User: How does this 94-residue minibinder sit on its target, a bacterial HTH hxlR-type domain-containing protein?

Target: MDTPDICPPVQGNYRCHFELTLQLIGGKWKLLVIYFLSLQEVIRFSQLRRSLPEISERMLVRQLRELEEDGLVHRKVYGTVPPRVDYSLTPLGVSLVPIMESLKAWGNMYEKSRSQTDPDHGDAKSAGSGL

Starting design: SNMTRKQLKTLLKALIVIFRESGEDELLERARELYELADKDVAKAEEENKKFLETPKVIKFLRKNPGYVRILKSIASKYSKYFENFFEKILAEN

Co-folded model of the target and the binder:
């Protein structure tokens, strides 16, 4: 019986650990998937689909399989009727949560900086404003 | 409290996942209790988590699992000097 390997071996070539990180969690969808998985201890595939309606089912399945292969997500298939598939984060997957929080905070700061928001003038988002 | 509700729940979620993977049912149950307590009283849940982590059963588990401790330290380093230092002490004592 194997004890889970918390730091699974990495396969493939990379020049530095930043490149490794991009290979593991880069792209449009993987961090969003991890984010929604972080909100519950376990989530069904259908619930995850509803949280990310803009991703195709085929693409979501691919993202989840790659995350599982890379040791960030755990998949469990139940033999119930009808069959269900549940997803959860591994410990390594949970360790990305504080990093994603920092990315979210940076995005908020970026948005405020580009909007030139003055606290006194209400909503930061202004449609139709030119120069 | 030093940690927000969301920060403490993230640390406790890591503990929950770790104890579940490891088959540590008693430790898992306690971690889940603290997770629920954090929704009611984050300061009390944080204090109880400090006590929980210092129990002999948890200390023994953490010392046998440095890989898990490195993950917990990584999370704590963003949230709490107290918990970061606690996990670093566990790693250093090996």
């Amino acid at each position: 019986m194997d004890t889970p390997d918390i730091c699974p071996p990495v396969q493939g070539n990379y020049r530095c650990h930043f490149e490794l990180t991009l290979q593991l969690i880069g792209g449009k969808w993987k961090l969003l998937v991890i984010y929604f998985l972080s909100l519950q201890e376990v989530i069904r595939f259908s619930q995850l689909r509803r949280s990310l309606p803009e991703i195709s089912e085929r693409m979501l399945v691919r993202q989840l399989r790659e995350l599982e292969e890379d040791g960030l997500v755990h998949r469990k298939v139940y033999g119930t009727v009808p069959p269900r598939v549940d997803y959860s984060l591994t410990p390594l997957g949970v360790s990305l949560v504080p990093i994603m929080e920092s990315l979210k905070a940076w995005g908020n700061m970026y948005e405020k900086s580009r909007s030139q928001t003055d606290p006194d003038h209400g909503d930061a988002k202004s449609a139709g404003s030119g120069l | 409290s030093n940690m927000t509700r969301k920060q403490l729940k993230t640390l406790l979620k890591a503990l929950i996942v770790i104890f579940r993977e490891s088959g540590e049912d008693e430790l898992l149950e306690r971690a889940r209790e603290l997770y629920e307590l954090a929704d009611k009283d984050v300061a009390k849940a944080e204090e109880e988590n400090k006590k929980f982590l210092e129990t002999p059963k948890v200390i023994k588990f953490l010392r046998k699992n440095p890989g898990y401790v490195r993950i917990l330290k990584s999370i704590a380093s963003k949230y709490s000097k107290y918990f970061e230092n606690f996990f670093e002490k566990i790693l250093a004592e090996n």

Expert: The complexes described here are computed models, and every binding outcome is a prediction drawn from them, not a measurement. In binder helix 1, T10 and A14 rest against target V97 and V94, while V17, I18 and E21 gather around target P91. Binder K13 hydrogen-bonds to the target backbone at L37, S38 and Q40, and binder R20 and R32 form salt bridges with target E41. Binder helix 5 lays Y68, I71, I75, K78 and Y79 along the target helix running from P91 to E101.

User: Call the best design so far the parent, and compare each round with it. What does I to F at position 75 do?

Expert: The predicted effect is negative, so I75 stays. The ring keeps contact with target V94 and P98 and trades S95 for V97. Some contacts form elsewhere, but binder T10 leaves target V97 and binder K13 loses its bonds to target L37 and Q40. The extra bulk may displace helix 1.

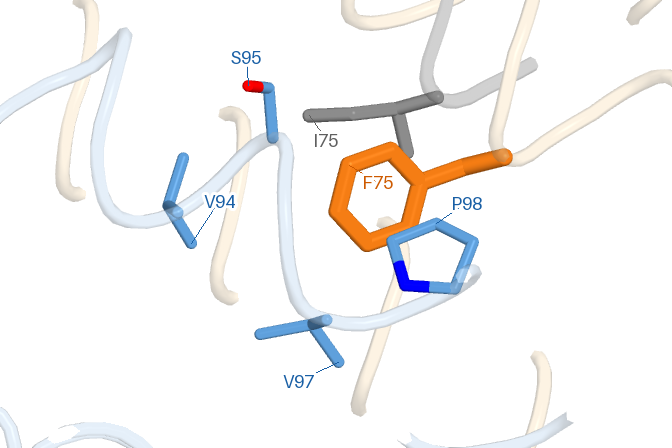
I to F at position 75, with the old side chain gray, the new one orange, and target V94, S95, V97 and P98 blue. Dashes in these pictures mark polar contacts in a single prediction; only those that persist from model to model count as bonds in the text.

User: And I to T at position 18?

Expert: This substitution has a positive predicted effect and enters the parent. Isoleucine leans on target P91, whereas threonine only grazes it, and binder R20 gains a hydrogen bond to target S88. A smaller residue may let helix 1 settle more comfortably.

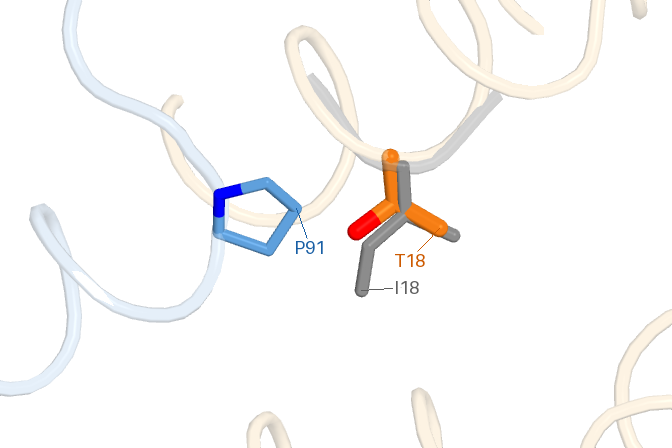
I to T at position 18, beside target P91.

User: What about I to M at position 71?

Expert: The prediction is strongly negative, and I71 remains. Both side chains reach from helix 5 to target P91 and L92, but methionine loses target I6. The stiffer, branched isoleucine probably fits this hydrophobic patch better.

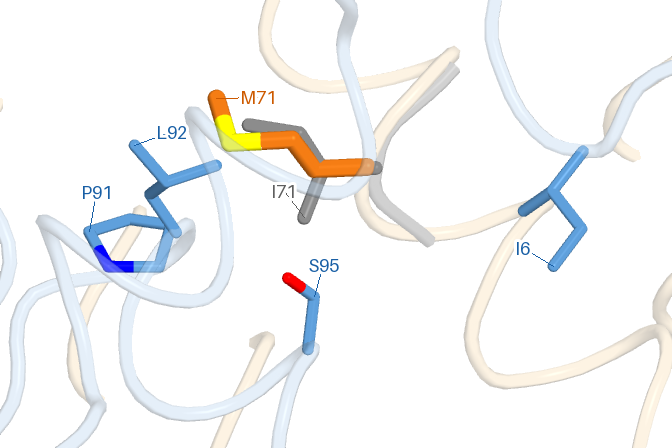
I to M at position 71, with target I6, P91, L92 and S95.

User: What of T to S at position 4 with K to L at position 73?

Expert: Together they are predicted to be neutral, and neither is kept. These positions, in a loop and helix 5 respectively, have no lasting contact with the target before or after.

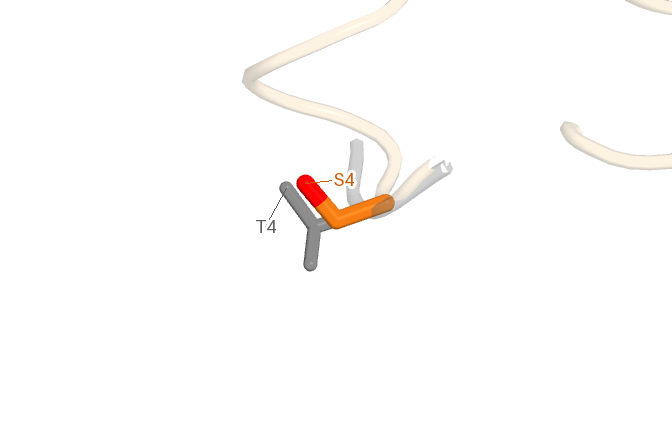
T to S at position 4, with no target residue close enough to draw.

User: How does I to W at position 71 fare?

Expert: Its predicted effect is strongly negative, so the parent stands. The variant cannot be placed reliably on the target, leaving its contacts unknown. Tryptophan is plausibly too large for the space isoleucine fills by target I6, P91 and L92.

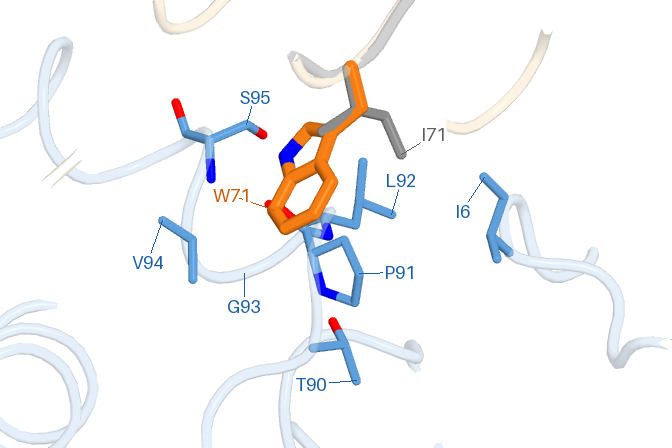
I to W at position 71, laid onto the parent's pose near target I6, P91, L92 and S95.

User: And S to N at position 22?

Expert: The prediction is essentially unchanged, and S22 stays. Neither polar side chain steadily engages the target from this part of helix 1.

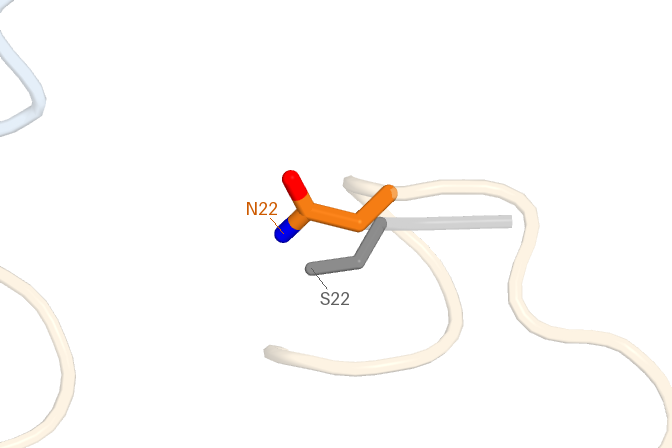
S to N at position 22, with no target residue near enough to show.

User: Suppose A to S at position 14 comes with R to A at position 20.

Expert: The pair has a large negative predicted effect and is dropped. In the parent, A14 touches target V94, while R20 makes a salt bridge with target E41 and a hydrogen bond to target S88. No dependable arrangement emerges for the variant. Removing arginine's bonds could hurt, as could putting a hydroxyl against valine, but this round cannot separate the two.

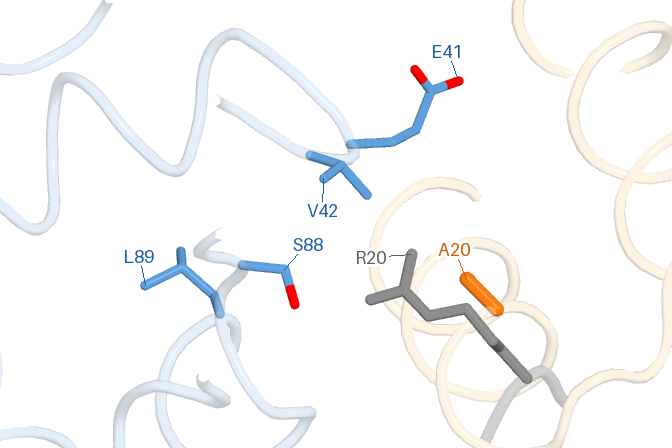
R to A at position 20, with target E41, V42, S88 and L89.

User: What happens with V to Q at position 17?

Expert: The predicted effect is positive, and Q17 joins the parent. Valine contacts target P91. Glutamine keeps that contact, reaches target L89 and hydrogen-bonds to the backbone of target E41. Its length and amide seem to outweigh the loss of binder K13's bonds to target L37 and Q40.

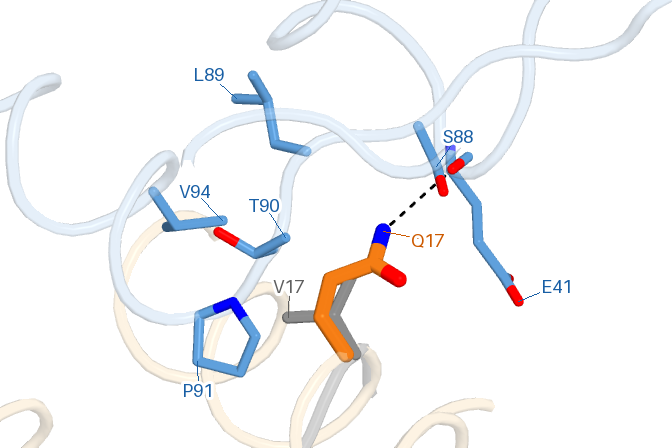
V to Q at position 17, with target E41, L89, P91 and their neighbors.

User: And K to I at position 6 with I to F at position 16?

Expert: This round comes out strongly negative in the prediction, so neither is adopted. Binder K6 lies against target E101, which isoleucine hardly reaches, while position 16 touches target E41 either way. Binder K13 regains its backbone bonds, but target E41 loses the hydrogen bond from binder Q17 and the salt bridge from binder R20. The ring may crowd that loop, though neither substitution is tested alone.

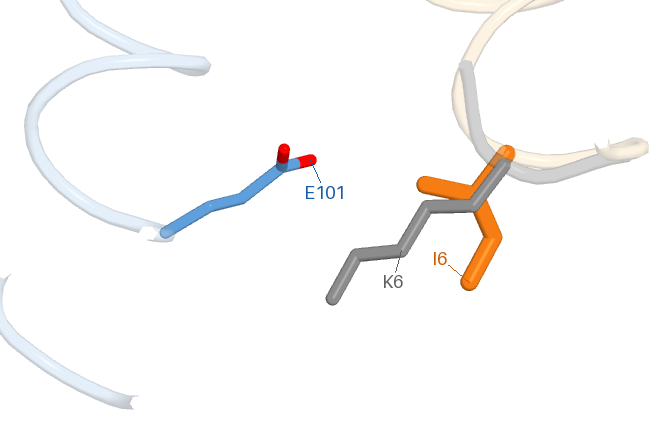
K to I at position 6, beside target E101.

User: What does T to K at position 18 do?

Expert: A large negative effect is predicted, and T18 stays. Lysine restores fuller contact with target P91, and binder K13 regains a bond to target Q40, so the contacts do not explain the drop. Since isoleucine also trails threonine, the site may prefer a small residue.

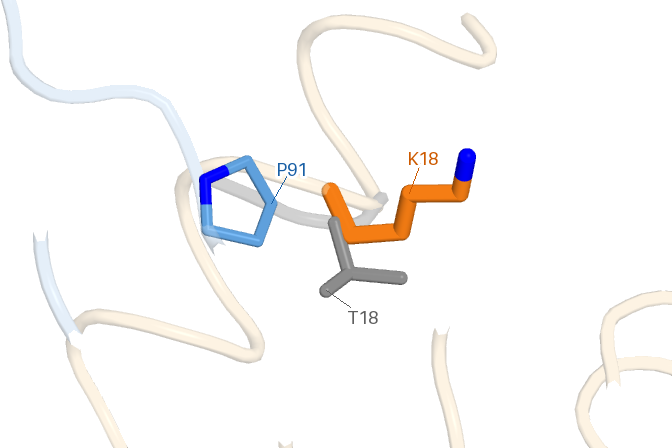
T to K at position 18, beside target P91.

User: How about R to H at position 20?

Expert: It is strongly negative in the prediction, so R20 is retained. The model finds no trustworthy placement for the variant. Histidine is shorter and mostly uncharged, so it probably cannot replace arginine's salt bridge with target E41.

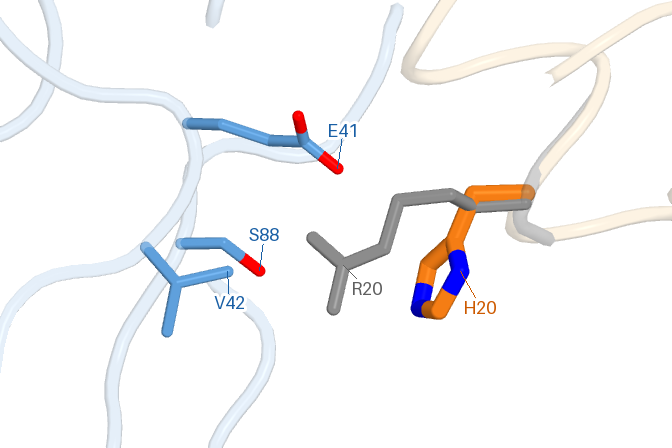
R to H at position 20, laid onto the parent's pose by target E41, V42 and S88.

User: And Q to K at position 17?

Expert: The predicted effect is sharply negative, and the parent keeps Q17. How the variant sits is uncertain. Lysine may lose the amide's bond to the target E41 backbone while pushing a charge against nonpolar target L89 and P91.

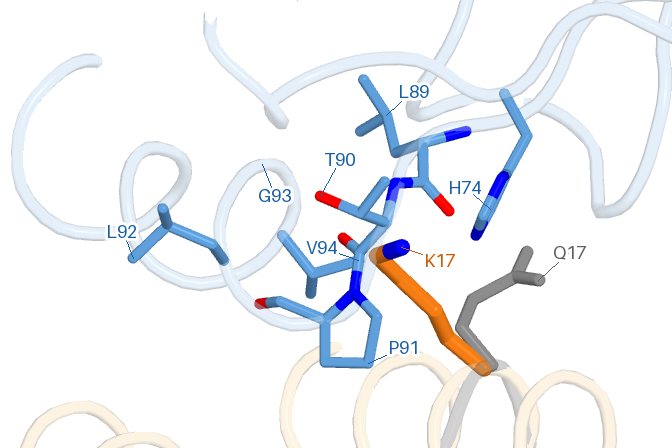
Q to K at position 17, laid onto the parent's pose near target L89, T90, P91 and V94.

User: What follows from T to R at position 10?

Expert: A strongly negative predicted effect, which leaves T10 in place. Threonine fits against target V97, whereas the variant has no well-defined position on the target. A long, charged side chain probably lacks room on this hydrophobic surface.

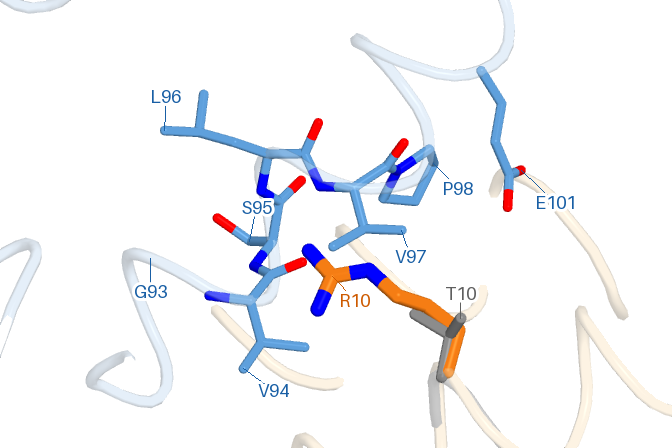
T to R at position 10, laid onto the parent's pose near target V94, V97, P98 and E101.

User: What about N to D at position 85?

Expert: The predicted effect is neutral, and N85 stays. This helix 6 position makes no stable target contact with or without the added charge.

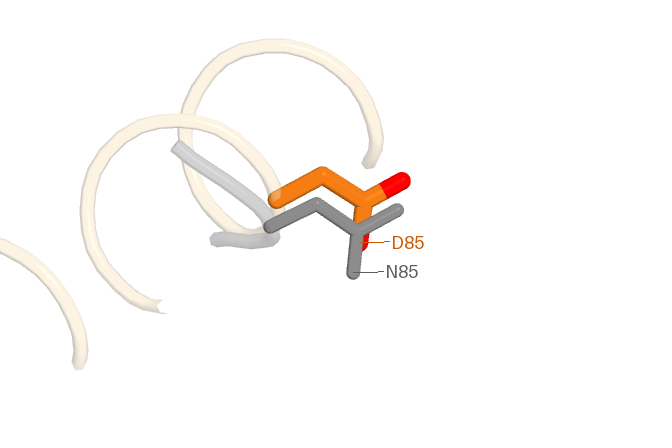
N to D at position 85, with no target residue within drawing range.

User: And K to A at position 6?

Expert: The prediction hardly moves, so the parent keeps K6. Alanine gives up the contact with target E101 but also removes a positive charge near target K104. These may cancel, or the position may simply matter little.

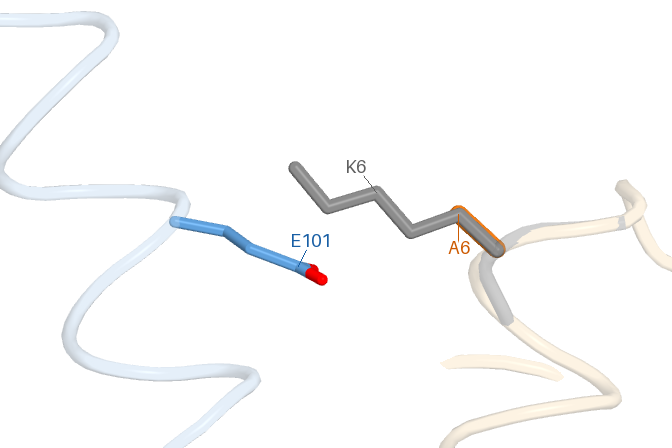
K to A at position 6, beside target E101.

User: How do K to L at position 13 and K to H at position 78 fare together?

Expert: Their predicted effect is positive, and both enter the parent. Binder K13 hydrogen-bonds to the backbone of target S38, whereas leucine nestles among target S38, E41 and V94. In helix 5, histidine touches target P98 just as lysine does. Broader nonpolar contact at position 13 is a plausible reason, but neither substitution can be credited alone.

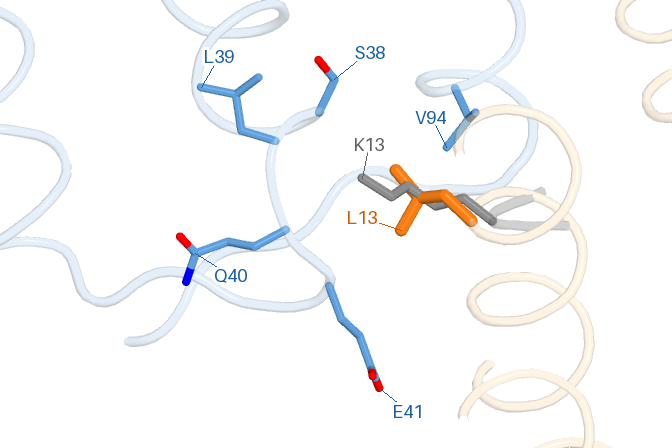
K to L at position 13, with target S38, L39, Q40, E41 and V94.

User: What does H to N at position 78 do?

Expert: It is predicted to be neutral, and H78 stays. Asparagine also meets target P98, suggesting that this contact does not require a ring.

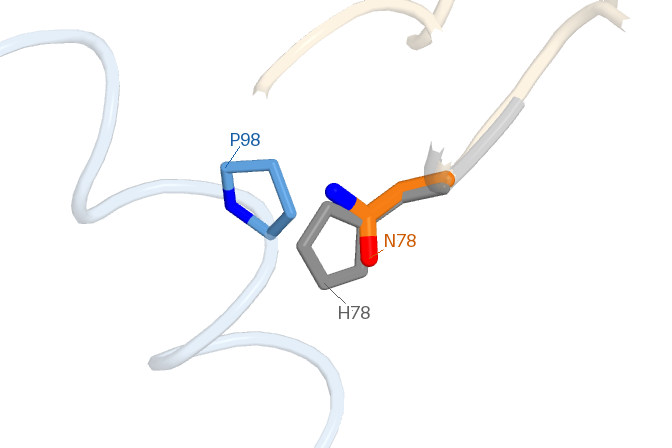
H to N at position 78, beside target P98.

User: Which design ranks best overall?

Expert: The one carrying L13, Q17, T18 and H78, whose predicted binding is far better than the starting design's: SNMTRKQLKTLLLALIQTFRESGEDELLERARELYELADKDVAKAEEENKKFLETPKVIKFLRKNPGYVRILKSIASHYSKYFENFFEKILAEN

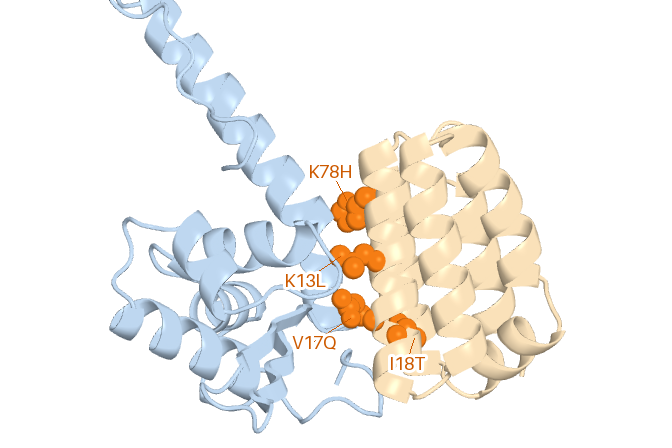
The whole final complex, with the target pale blue, the binder pale orange and side chains that differ from the start as orange spheres.

User: So what does this target want from a binder?

Expert: The predictions favor polar partners for target E41: glutamine at binder position 17 for its backbone and arginine at 20 for its charge, alongside binder R32. Along the target helix from P91 to P98, they favor compact binder residues, namely T10, A14, T18, I71 and I75, flanked by the untested Y68 and Y79. Leucine at 13 is favored together with histidine or asparagine at 78.

They disfavor larger side chains at binder positions 71 and 75, long positive ones at 10, 17 and 18, and replacing R20. Alanine at 6 and the substitutions tried away from the interface make little predicted difference.